# Reading a minibinder's interface with a peroxiredoxin

Our starting design is a helical minibinder of 72 residues, set against a thioredoxin-dependent peroxiredoxin from an Acholeplasmataceae bacterium. All structures and outcomes here are computed; nothing has been measured.

Target: MLKIGDKVQDFKLFDYSGNIHTLSEYLGKKIVIYFYPKDNTPGCTRQACDFRDNFHEIKRLNVVLFGISADGAKSHERFSNKFNLPFTLLSDEDNKVATYFGAYGDKKVFGKKTVGIIRSTYIIDEKGIIEQIWHPANASKNVLEVVNYLNK

Starting binder: QEELTPEQAEILYDLIEDGDEDVIDYSEEAVAFLKQQPLDVIYQAFKDYFKEYGTDEELDDMFENFKKYRAQ

Predicted complex (target, then binder):
């Protein structure tokens, strides 16, 4: 599980248009990556729309934003179009990137142990080093936390 | 009460999506309220969620887990 001060190993994921995004392409800028459980569900929609509504400020601060879930390209395309999401969604269908970050693992739902995505947000500095983590991240509060952090 | 309000359902859905411990910043009173509701009221909320976002198998499994959870 990644922690503050760790250098992120390079990785690549596809967006829904089939373009490859490699983490190292974005070095030189701060990068916000958030992991969310599933497209179109109420909490995930709330968080994505809050990021959308604050995207102008995130872009003004020269920050790159990615949302990552295990959903495939068709699902991401529908989700992005339905809610007019201006940032890139990346498909981690085997949960390997989420597992590397610590955003996939053991959780309890109604007392029963299961395995799944842990809603989490990471801020990676211009050199690829983790500088802030929310693990878990609250779907209703996290975007404001991110924007406030980026503006300090 | 014949059904959960949208706000009460949101709490239940957040527990389904994010789990018991990791993400939910709700009071013990809000969780206790959900545990006290008639099972058919809760079942309808689960049905509404999984009709849109899941499967009948997930609905059945999750509702059985909730029943065990509230009994504790």
């Amino acid at each position: 599980m990644l922690k503050i001060g760790d250098k992120v190993q390079d990785f690549k994921l596809f967006d829904y248009s089939g373009n490859i995004h490699t983490l190292s392409e974005y070095l030189g800028k701060k990068i916000v990556i958030y992991f969310y459980p599933k497209d179109n569900t109420p909490g995930c929609t709330r968080q994505a729309c809050d990021f959308r509504d604050n995207f102008h400020e995130i872009k003004r601060l020269n920050v790159v934003l990615f949302g990552i879930s295990a959903d495939g390209a068709k699902s991401h395309e529908r989700f992005s179009n339905k809610f007019n999401l201006p940032f890139t969604l990346l498909s981690d269908e085997d949960n390997k990137v989420a597992t590397y970050f610590g955003a996939y693992g053991d959780k309890k739902v109604f007392g029963k142990k299961t395995v799944g995505i842990i809603r989490s947000t990471y801020i990676i500095d211009e050199k690829g080093i983790i500088e802030q983590i929310w693990h878990p991240a609250n779907a209703s509060k996290n975007v404001l936390e991110v924007v406030n952090y980026l503006n300090k | 009460q014949e059904e959960l309000t949208p706000e009460q359902a949101e709490i239940l859905y957040d527990l389904i999506e994010d789990g018991d411990e990791d993400v939910i910043d709700y009071s013990e009173e809000a969780v206790a309220f959900l545990k006290q509701q008639p099972l058919d009221v809760i079942y309808q909320a689960f049905k509404d969620y999984f009709k849109e976002y899941g499967t009948d198998e997930e609905l059945d499994d999750m509702f059985e887990n909730f029943k065990k959870y509230r009994a504790q």

The binder's Leu12, Leu15, Ile16, Phe46, Met62, Phe66 and Tyr69 gather around the target's loop residue Phe110, while its Tyr13, Tyr49 and Tyr53 meet the target's Pro42. Acidic binder side chains pair with the target's Arg46, Lys112, Arg119 and Lys141. Every mutation is made in the binder, on the best design so far, called the incumbent.

## Glu21Asn and Asp25His

What happens when two acids leave helix 2? The pair is predicted to be harmless, and the incumbent stays. Asn21 only grazes the target's Lys108 and Pro136, and His25 gives up the salt bridge to its Lys141, suggesting that bridge is dispensable.

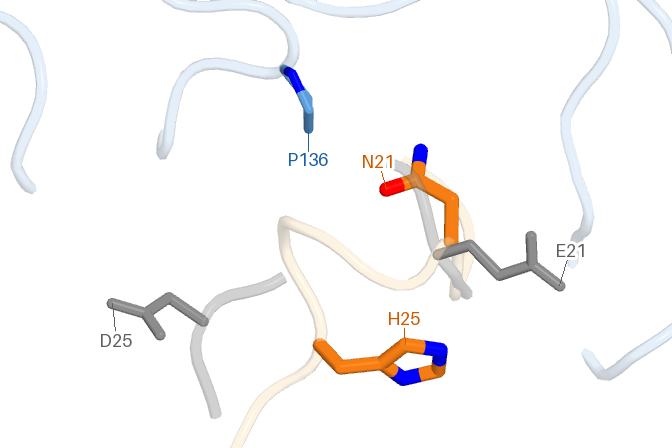
Glu21Asn and Asp25His near target Pro136, with the old binder overlaid on the new pose; old side chains are gray, new ones orange and target residues blue. Only one of the repeated predictions is pictured each time, with dashes for its possible hydrogen bonds; a bond that most other predictions lack is treated as absent in the text.

## Val31Ile and Tyr69Trp

Do larger side chains in helices 3 and 5 matter? This design scores above the incumbent and replaces it. Ile31, like the valine, makes no lasting target contact, while Trp69 takes over the packing against the target's Phe110. Its broader ring may cover that phenylalanine better, though the mutations are not separated. Binder Asp18 and Glu21 also gain packing on target Arg119 and Lys108, respectively.

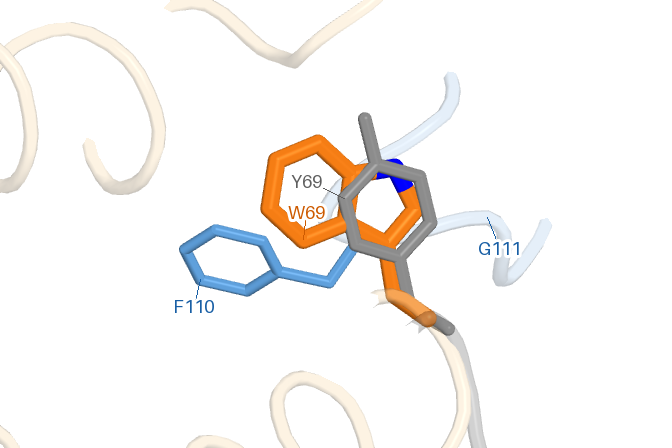
Tyr69Trp beside target Phe110 and Gly111.

## Tyr53Phe

Does this helix 4 tyrosine need its hydroxyl? The design scores level with the incumbent, which remains. Phe53 keeps both the backbone hydrogen bond to the target's Lys38 and the packing on Asn40, Thr41 and Pro42, so the hydroxyl appears to add little.

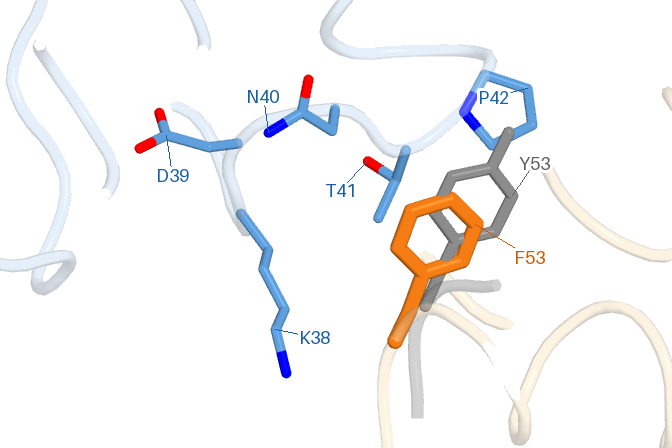
Tyr53Phe beside target residues Lys38 through Pro42.

## Asp20Tyr and Trp69Tyr

How do tyrosines fare at these two positions? The design is inferior by the score. In helix 2, Asp20 hydrogen-bonds to the target's backbone at Val109, Phe110 and Gly111, a job well suited to a compact carboxylate. Tyr20 retains only the backbone-to-backbone bond with the target's Lys108. Tyr69 still meets Phe110, but either mutation could contribute to the drop.

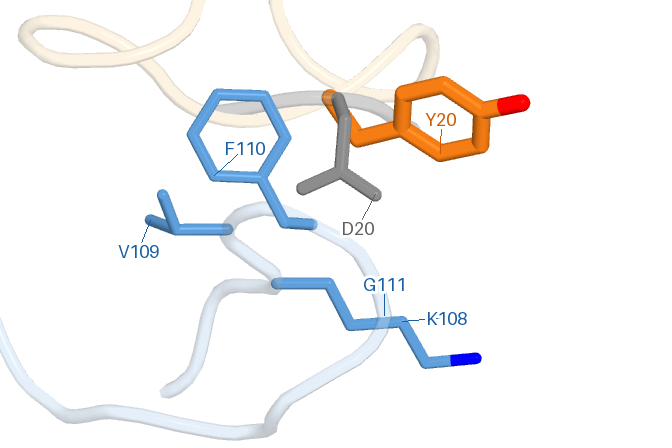
Asp20Tyr beside target Lys108, Val109, Phe110 and Gly111.

## Glu10Trp and Asp20Tyr

What if Tyr20 comes with a tryptophan in helix 1? This combination scores below the incumbent. Trp10 rests on the target's Arg46 but cannot keep the glutamate's salt bridge, and Tyr20 merely brushes its Lys108. The loss of Asp20's loop bonds is common to both Tyr20 designs, making it a likely cause.

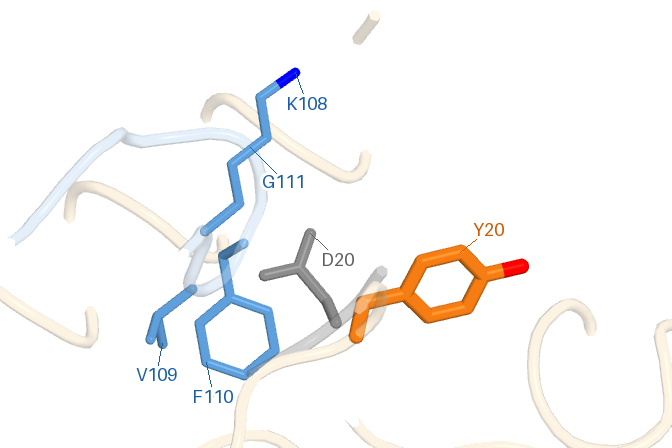
Asp20Tyr against the target's Lys108 to Gly111 segment.

## Asp22Gln

What does a longer, neutral side chain do here in helix 2? It is predicted to be helpful, and this design becomes the incumbent. Asp22 has no stable partner, whereas Gln22 hydrogen-bonds to the target's Asn138. The extra reach and an amide that can both donate and accept plausibly explain the gain, which comes despite binder Glu21 leaving target Lys108.

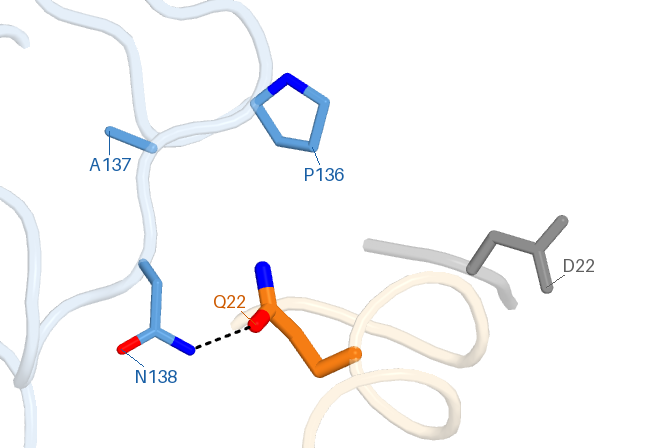
Asp22Gln near target Pro136, Ala137 and Asn138, with the old binder overlaid on the new pose.

## Leu12Ser and Phe46Thr

How does the binder respond to small polar residues in helices 1 and 4? It scores far below the incumbent, and its placement becomes uncertain. Both original side chains lie against the target's Phe110. Shrinking them may dismantle that hydrophobic pocket or loosen the binder's own fold; we cannot apportion the blame.

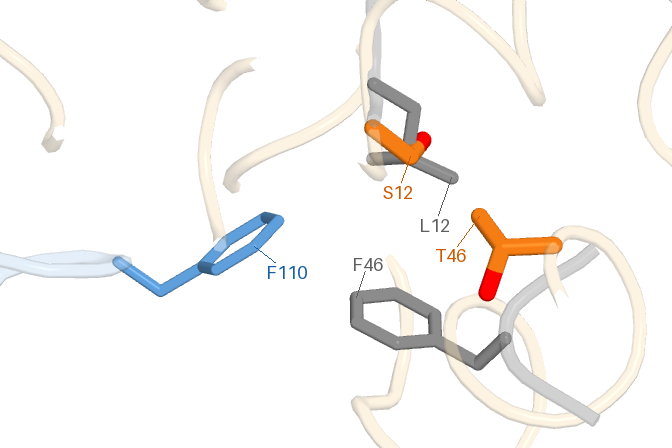
Leu12Ser and Phe46Thr with target Phe110.

## Tyr53His

What about a smaller, more polar ring? The mutation is predicted to be harmless, leaving the incumbent in place. His53 loses the packing on the target's Asn40 but holds Thr41, Pro42 and the backbone bond to Lys38, which seems sufficient.

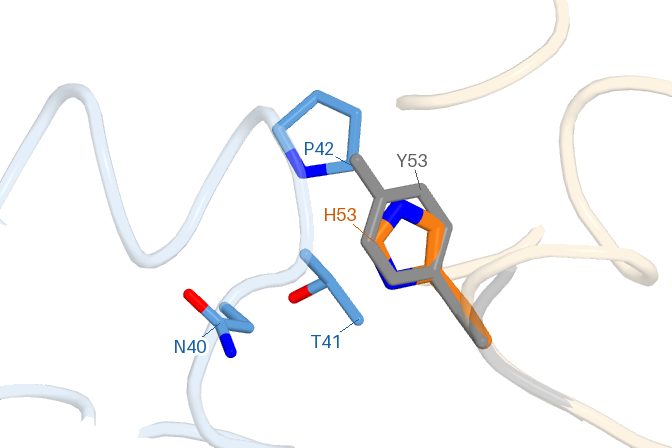
Tyr53His beside target Asn40, Thr41 and Pro42.

## Tyr53Val

Does position 53 need a ring at all? The score is about the same, so Tyr53 stays. Valine packs on the target's Asn40 and Thr41 but lets go of Lys38 and Pro42. New contacts may compensate: binder Glu17 meets target Gly43, Tyr49 meets Thr41, and Glu52 forms a salt bridge with Lys82.

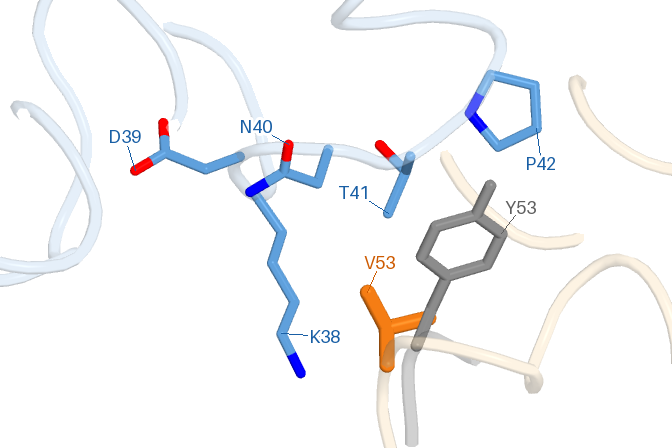
Tyr53Val alongside the target's Lys38 to Pro42 stretch.

## Trp69Lys

What follows from putting a lysine in helix 5? The mutation is predicted to be very harmful. Lys69 still touches the target's Phe110, but a flexible, charged chain is probably a poor substitute for a broad ring, especially near a lysine-rich target segment. Binder Gln22 also loses its bond to target Asn138, although binder Asp61 gains a salt bridge with Lys112.

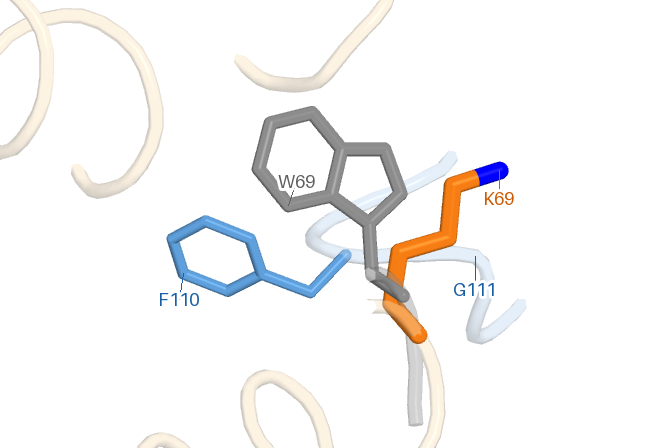
Trp69Lys beside target Phe110 and Gly111.

## Asp20Phe and Gln22Asp

How do a phenylalanine and a restored aspartate work in helix 2? The design is far inferior by the score. Phe20 packs on the target's Phe110 but forfeits the hydrogen bonds to that loop, and Asp22 loses the target's Asn138. Several helix 1 contacts also disappear. Added hydrophobic contact apparently cannot offset these combined losses.

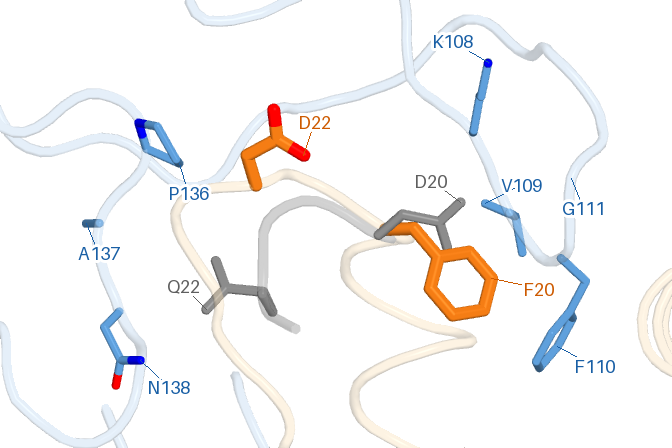
Asp20Phe and Gln22Asp with target Lys108 to Gly111 and Pro136 to Asn138.

## Asp25Asn and Ile42Val

What comes of an amide in helix 2 and a shorter side chain in helix 4? The result is superior by the score and becomes the incumbent. Asn25 still packs on the target's Asn138, but trades a hydrogen bond there and the Lys141 salt bridge for a bond from its own backbone to Lys141. Position 42 makes no steady target contact either way. Binder Glu21 gains target Pro136, while Leu12 slips off Phe110. These shifts do not clearly explain the gain, and neither mutation can claim it alone.

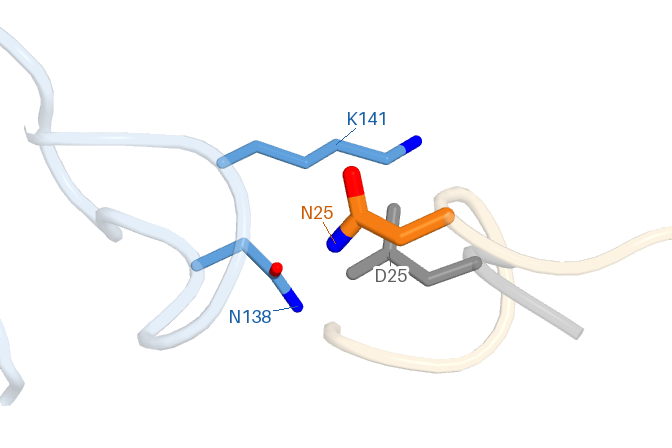
Asp25Asn beside target Asn138 and Lys141.

## Gly19Ala

How much can one methyl group matter between helices 1 and 2? This design falls far below the incumbent's score. Gly19 only skims the target's Lys108 and Val109; Ala19 packs on Lys107 and Val109, while binder Glu10 and Gln22 lose their bonds to target Ser140 and Asn138. The turn may need glycine's backbone freedom, or the methyl may nudge the binder out of position.

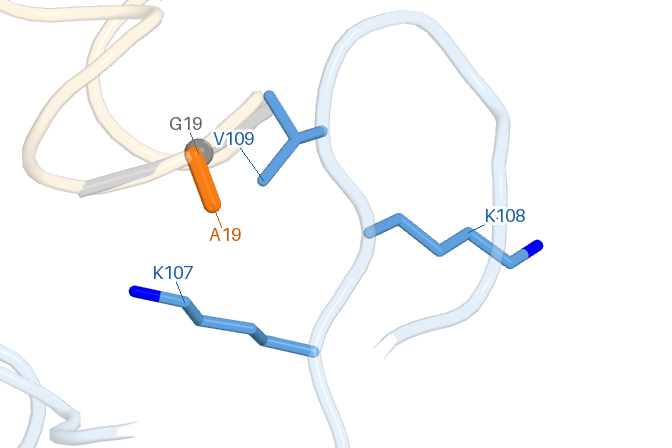
Gly19Ala beside target Lys107, Lys108 and Val109.

## Glu10Thr and Glu17Ser

What if two helix 1 glutamates become short alcohols? The pair is predicted to be very harmful, with no reliable binding pose. In the incumbent, Glu10 contacts the target's Arg46 and Ser140. Glu17 hydrogen-bonds to its Thr41 and the backbone of Gly43 and Cys44, and pairs with Arg119. Serine lacks the reach and charge for that network, making it the likelier culprit, though this is not isolated.

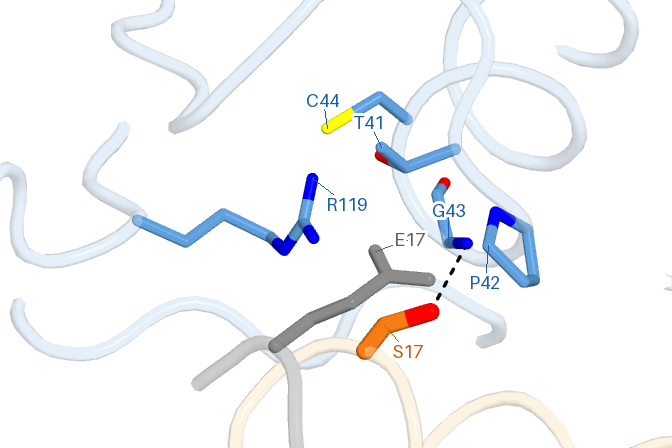
Glu17Ser with target Thr41, Pro42, Gly43, Cys44 and Arg119.

## Gln22Asp and Gln37Glu

What do two more acids bring? The design scores far below the incumbent and cannot be placed with confidence. The incumbent's Gln22 bonds to the target's Asn138 and Ala137 backbone, and aspartate cannot donate a hydrogen bond to a backbone carbonyl as an amide can. Yet earlier designs dock with Asp22, and Gln37 sits in a loop without steady target contact, so the contacts do not fully explain the drop.

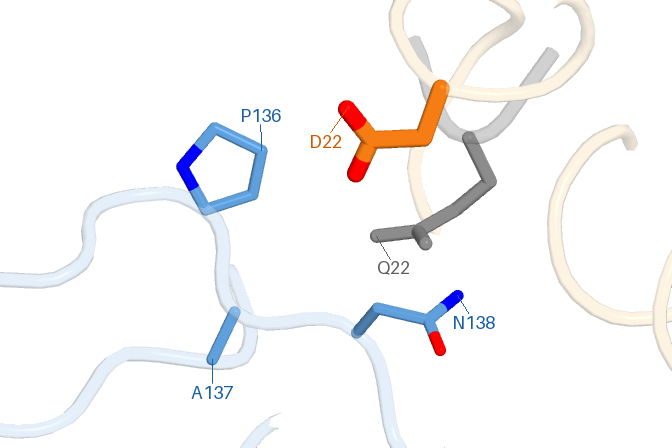
Gln22Asp near target Pro136, Ala137 and Asn138, with the variant overlaid on the earlier design's pose.

## Gly19Leu and Asn25Thr

How do branched side chains suit the turn and helix 2? This design is greatly inferior by the score, and its pose is unresolved. Since alanine alone is costly at position 19, leucine probably strains or crowds the same turn. Replacing Asn25, which lies against the target's Asn138, may add to the damage.

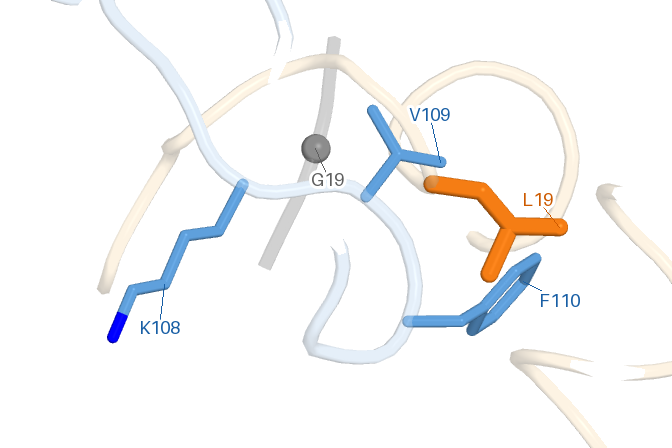
Gly19Leu near target Lys108, Val109 and Phe110, with the variant overlaid on the earlier design's pose.

## Asp61Glu and Asn65Ser

What happens when one helix 5 side chain grows and another shrinks? The score hardly moves, and the incumbent stands. Glu61 preserves the salt bridge to the target's Lys112, whose flexibility probably accommodates either acid. Ser65 only grazes that lysine where Asn65 packs on it, and binder Glu10 loses target Arg46 and Ser140, with no evident net cost.

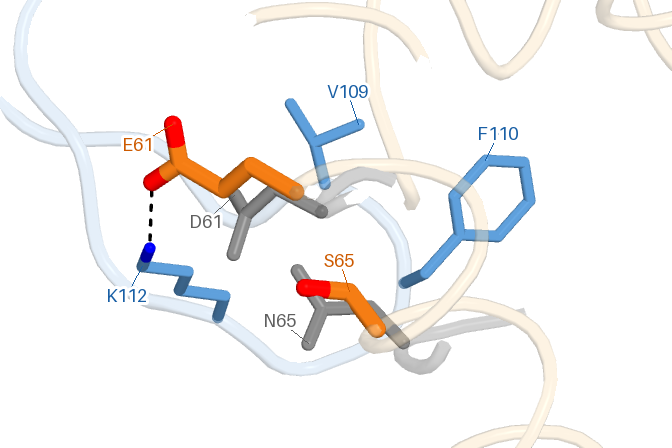
Asp61Glu and Asn65Ser near target Val109, Phe110 and Lys112.

## Asp18Glu and Tyr26Phe

What do two conservative mutations do together? They are predicted to be strongly harmful. Glu18 keeps the packing and salt bridge with the target's Arg119, while loop residue Phe26 loses a faint touch on its Asn138. Binder Glu10 leaves target Arg46 and Ser140, and Glu17 loses Cys44. The longer acid might displace helix 1, but the contacts leave the size of the loss unexplained.

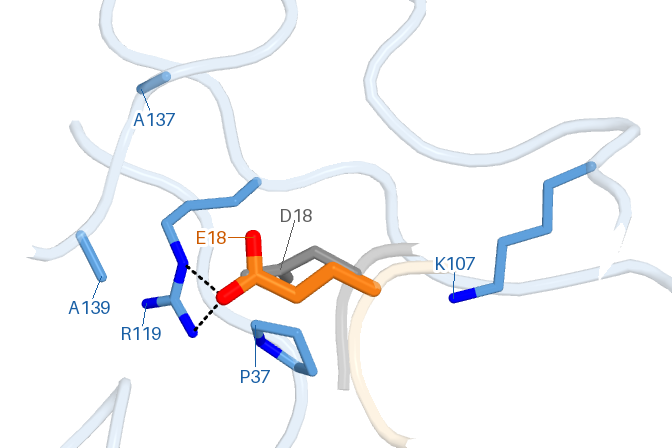
Asp18Glu among target Pro37, Lys107, Arg119, Ala137 and Ala139.

## Tyr53Ser and Trp69Val

And if both of these aromatics become small? The design scores far below the incumbent. Ser53 keeps only its backbone bond to the target's Lys38, and Val69 offers Phe110 a much smaller surface. Helix 2 also loses contacts with the target's Pro136 and Asn138. Given the earlier tolerance at position 53, losing tryptophan is the stronger suspect, though serine is never tested alone.

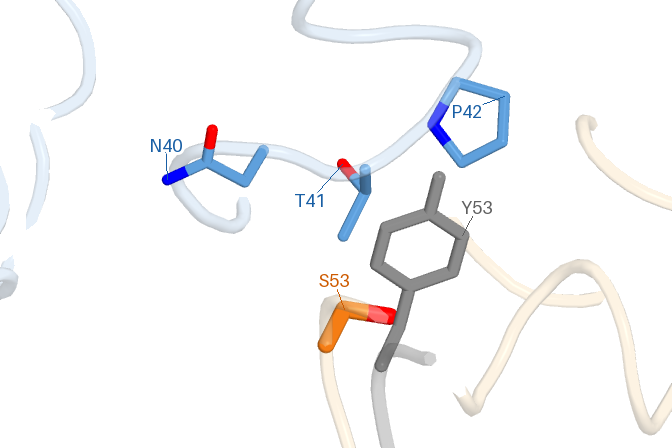
Tyr53Ser beside target Asn40, Thr41 and Pro42.

## What this target wants

The best design carries Asp22Gln, Asp25Asn, Val31Ile, Ile42Val and Tyr69Trp. It scores far above the start, with a confidently predicted interface.

Final binder: QEELTPEQAEILYDLIEDGDEQVINYSEEAIAFLKQQPLDVVYQAFKDYFKEYGTDEELDDMFENFKKWRAQ

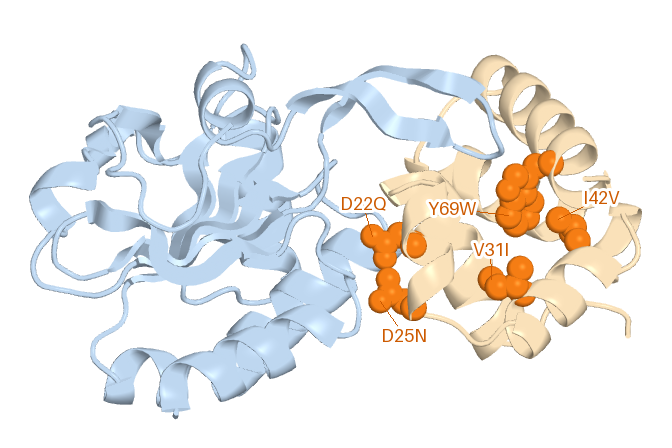
The final complex, with the target pale blue, the binder pale orange and side chains that differ from the start as orange spheres.

The predictions favor a hydrophobic pocket for the target's Phe110, built from binder Leu15, Ile16, Phe46, Met62, Phe66 and a large aromatic at 69, preferably tryptophan. They favor keeping binder Glu17 to reach the target's Thr41, Gly43, Cys44 and Arg119, Asp18 to pair with Arg119, and Asp20 to hold the backbone around Phe110. Near the target's Asn138, they favor glutamine at binder position 22 and, less certainly, asparagine at 25.

Binder position 53 accepts several side chains, and 61 appears to take either acid. The predictions discourage replacing Gly19, putting an aromatic at 20 or lysine at 69, shrinking Leu12 and Phe46 together, and shortening Glu10 and Glu17 together.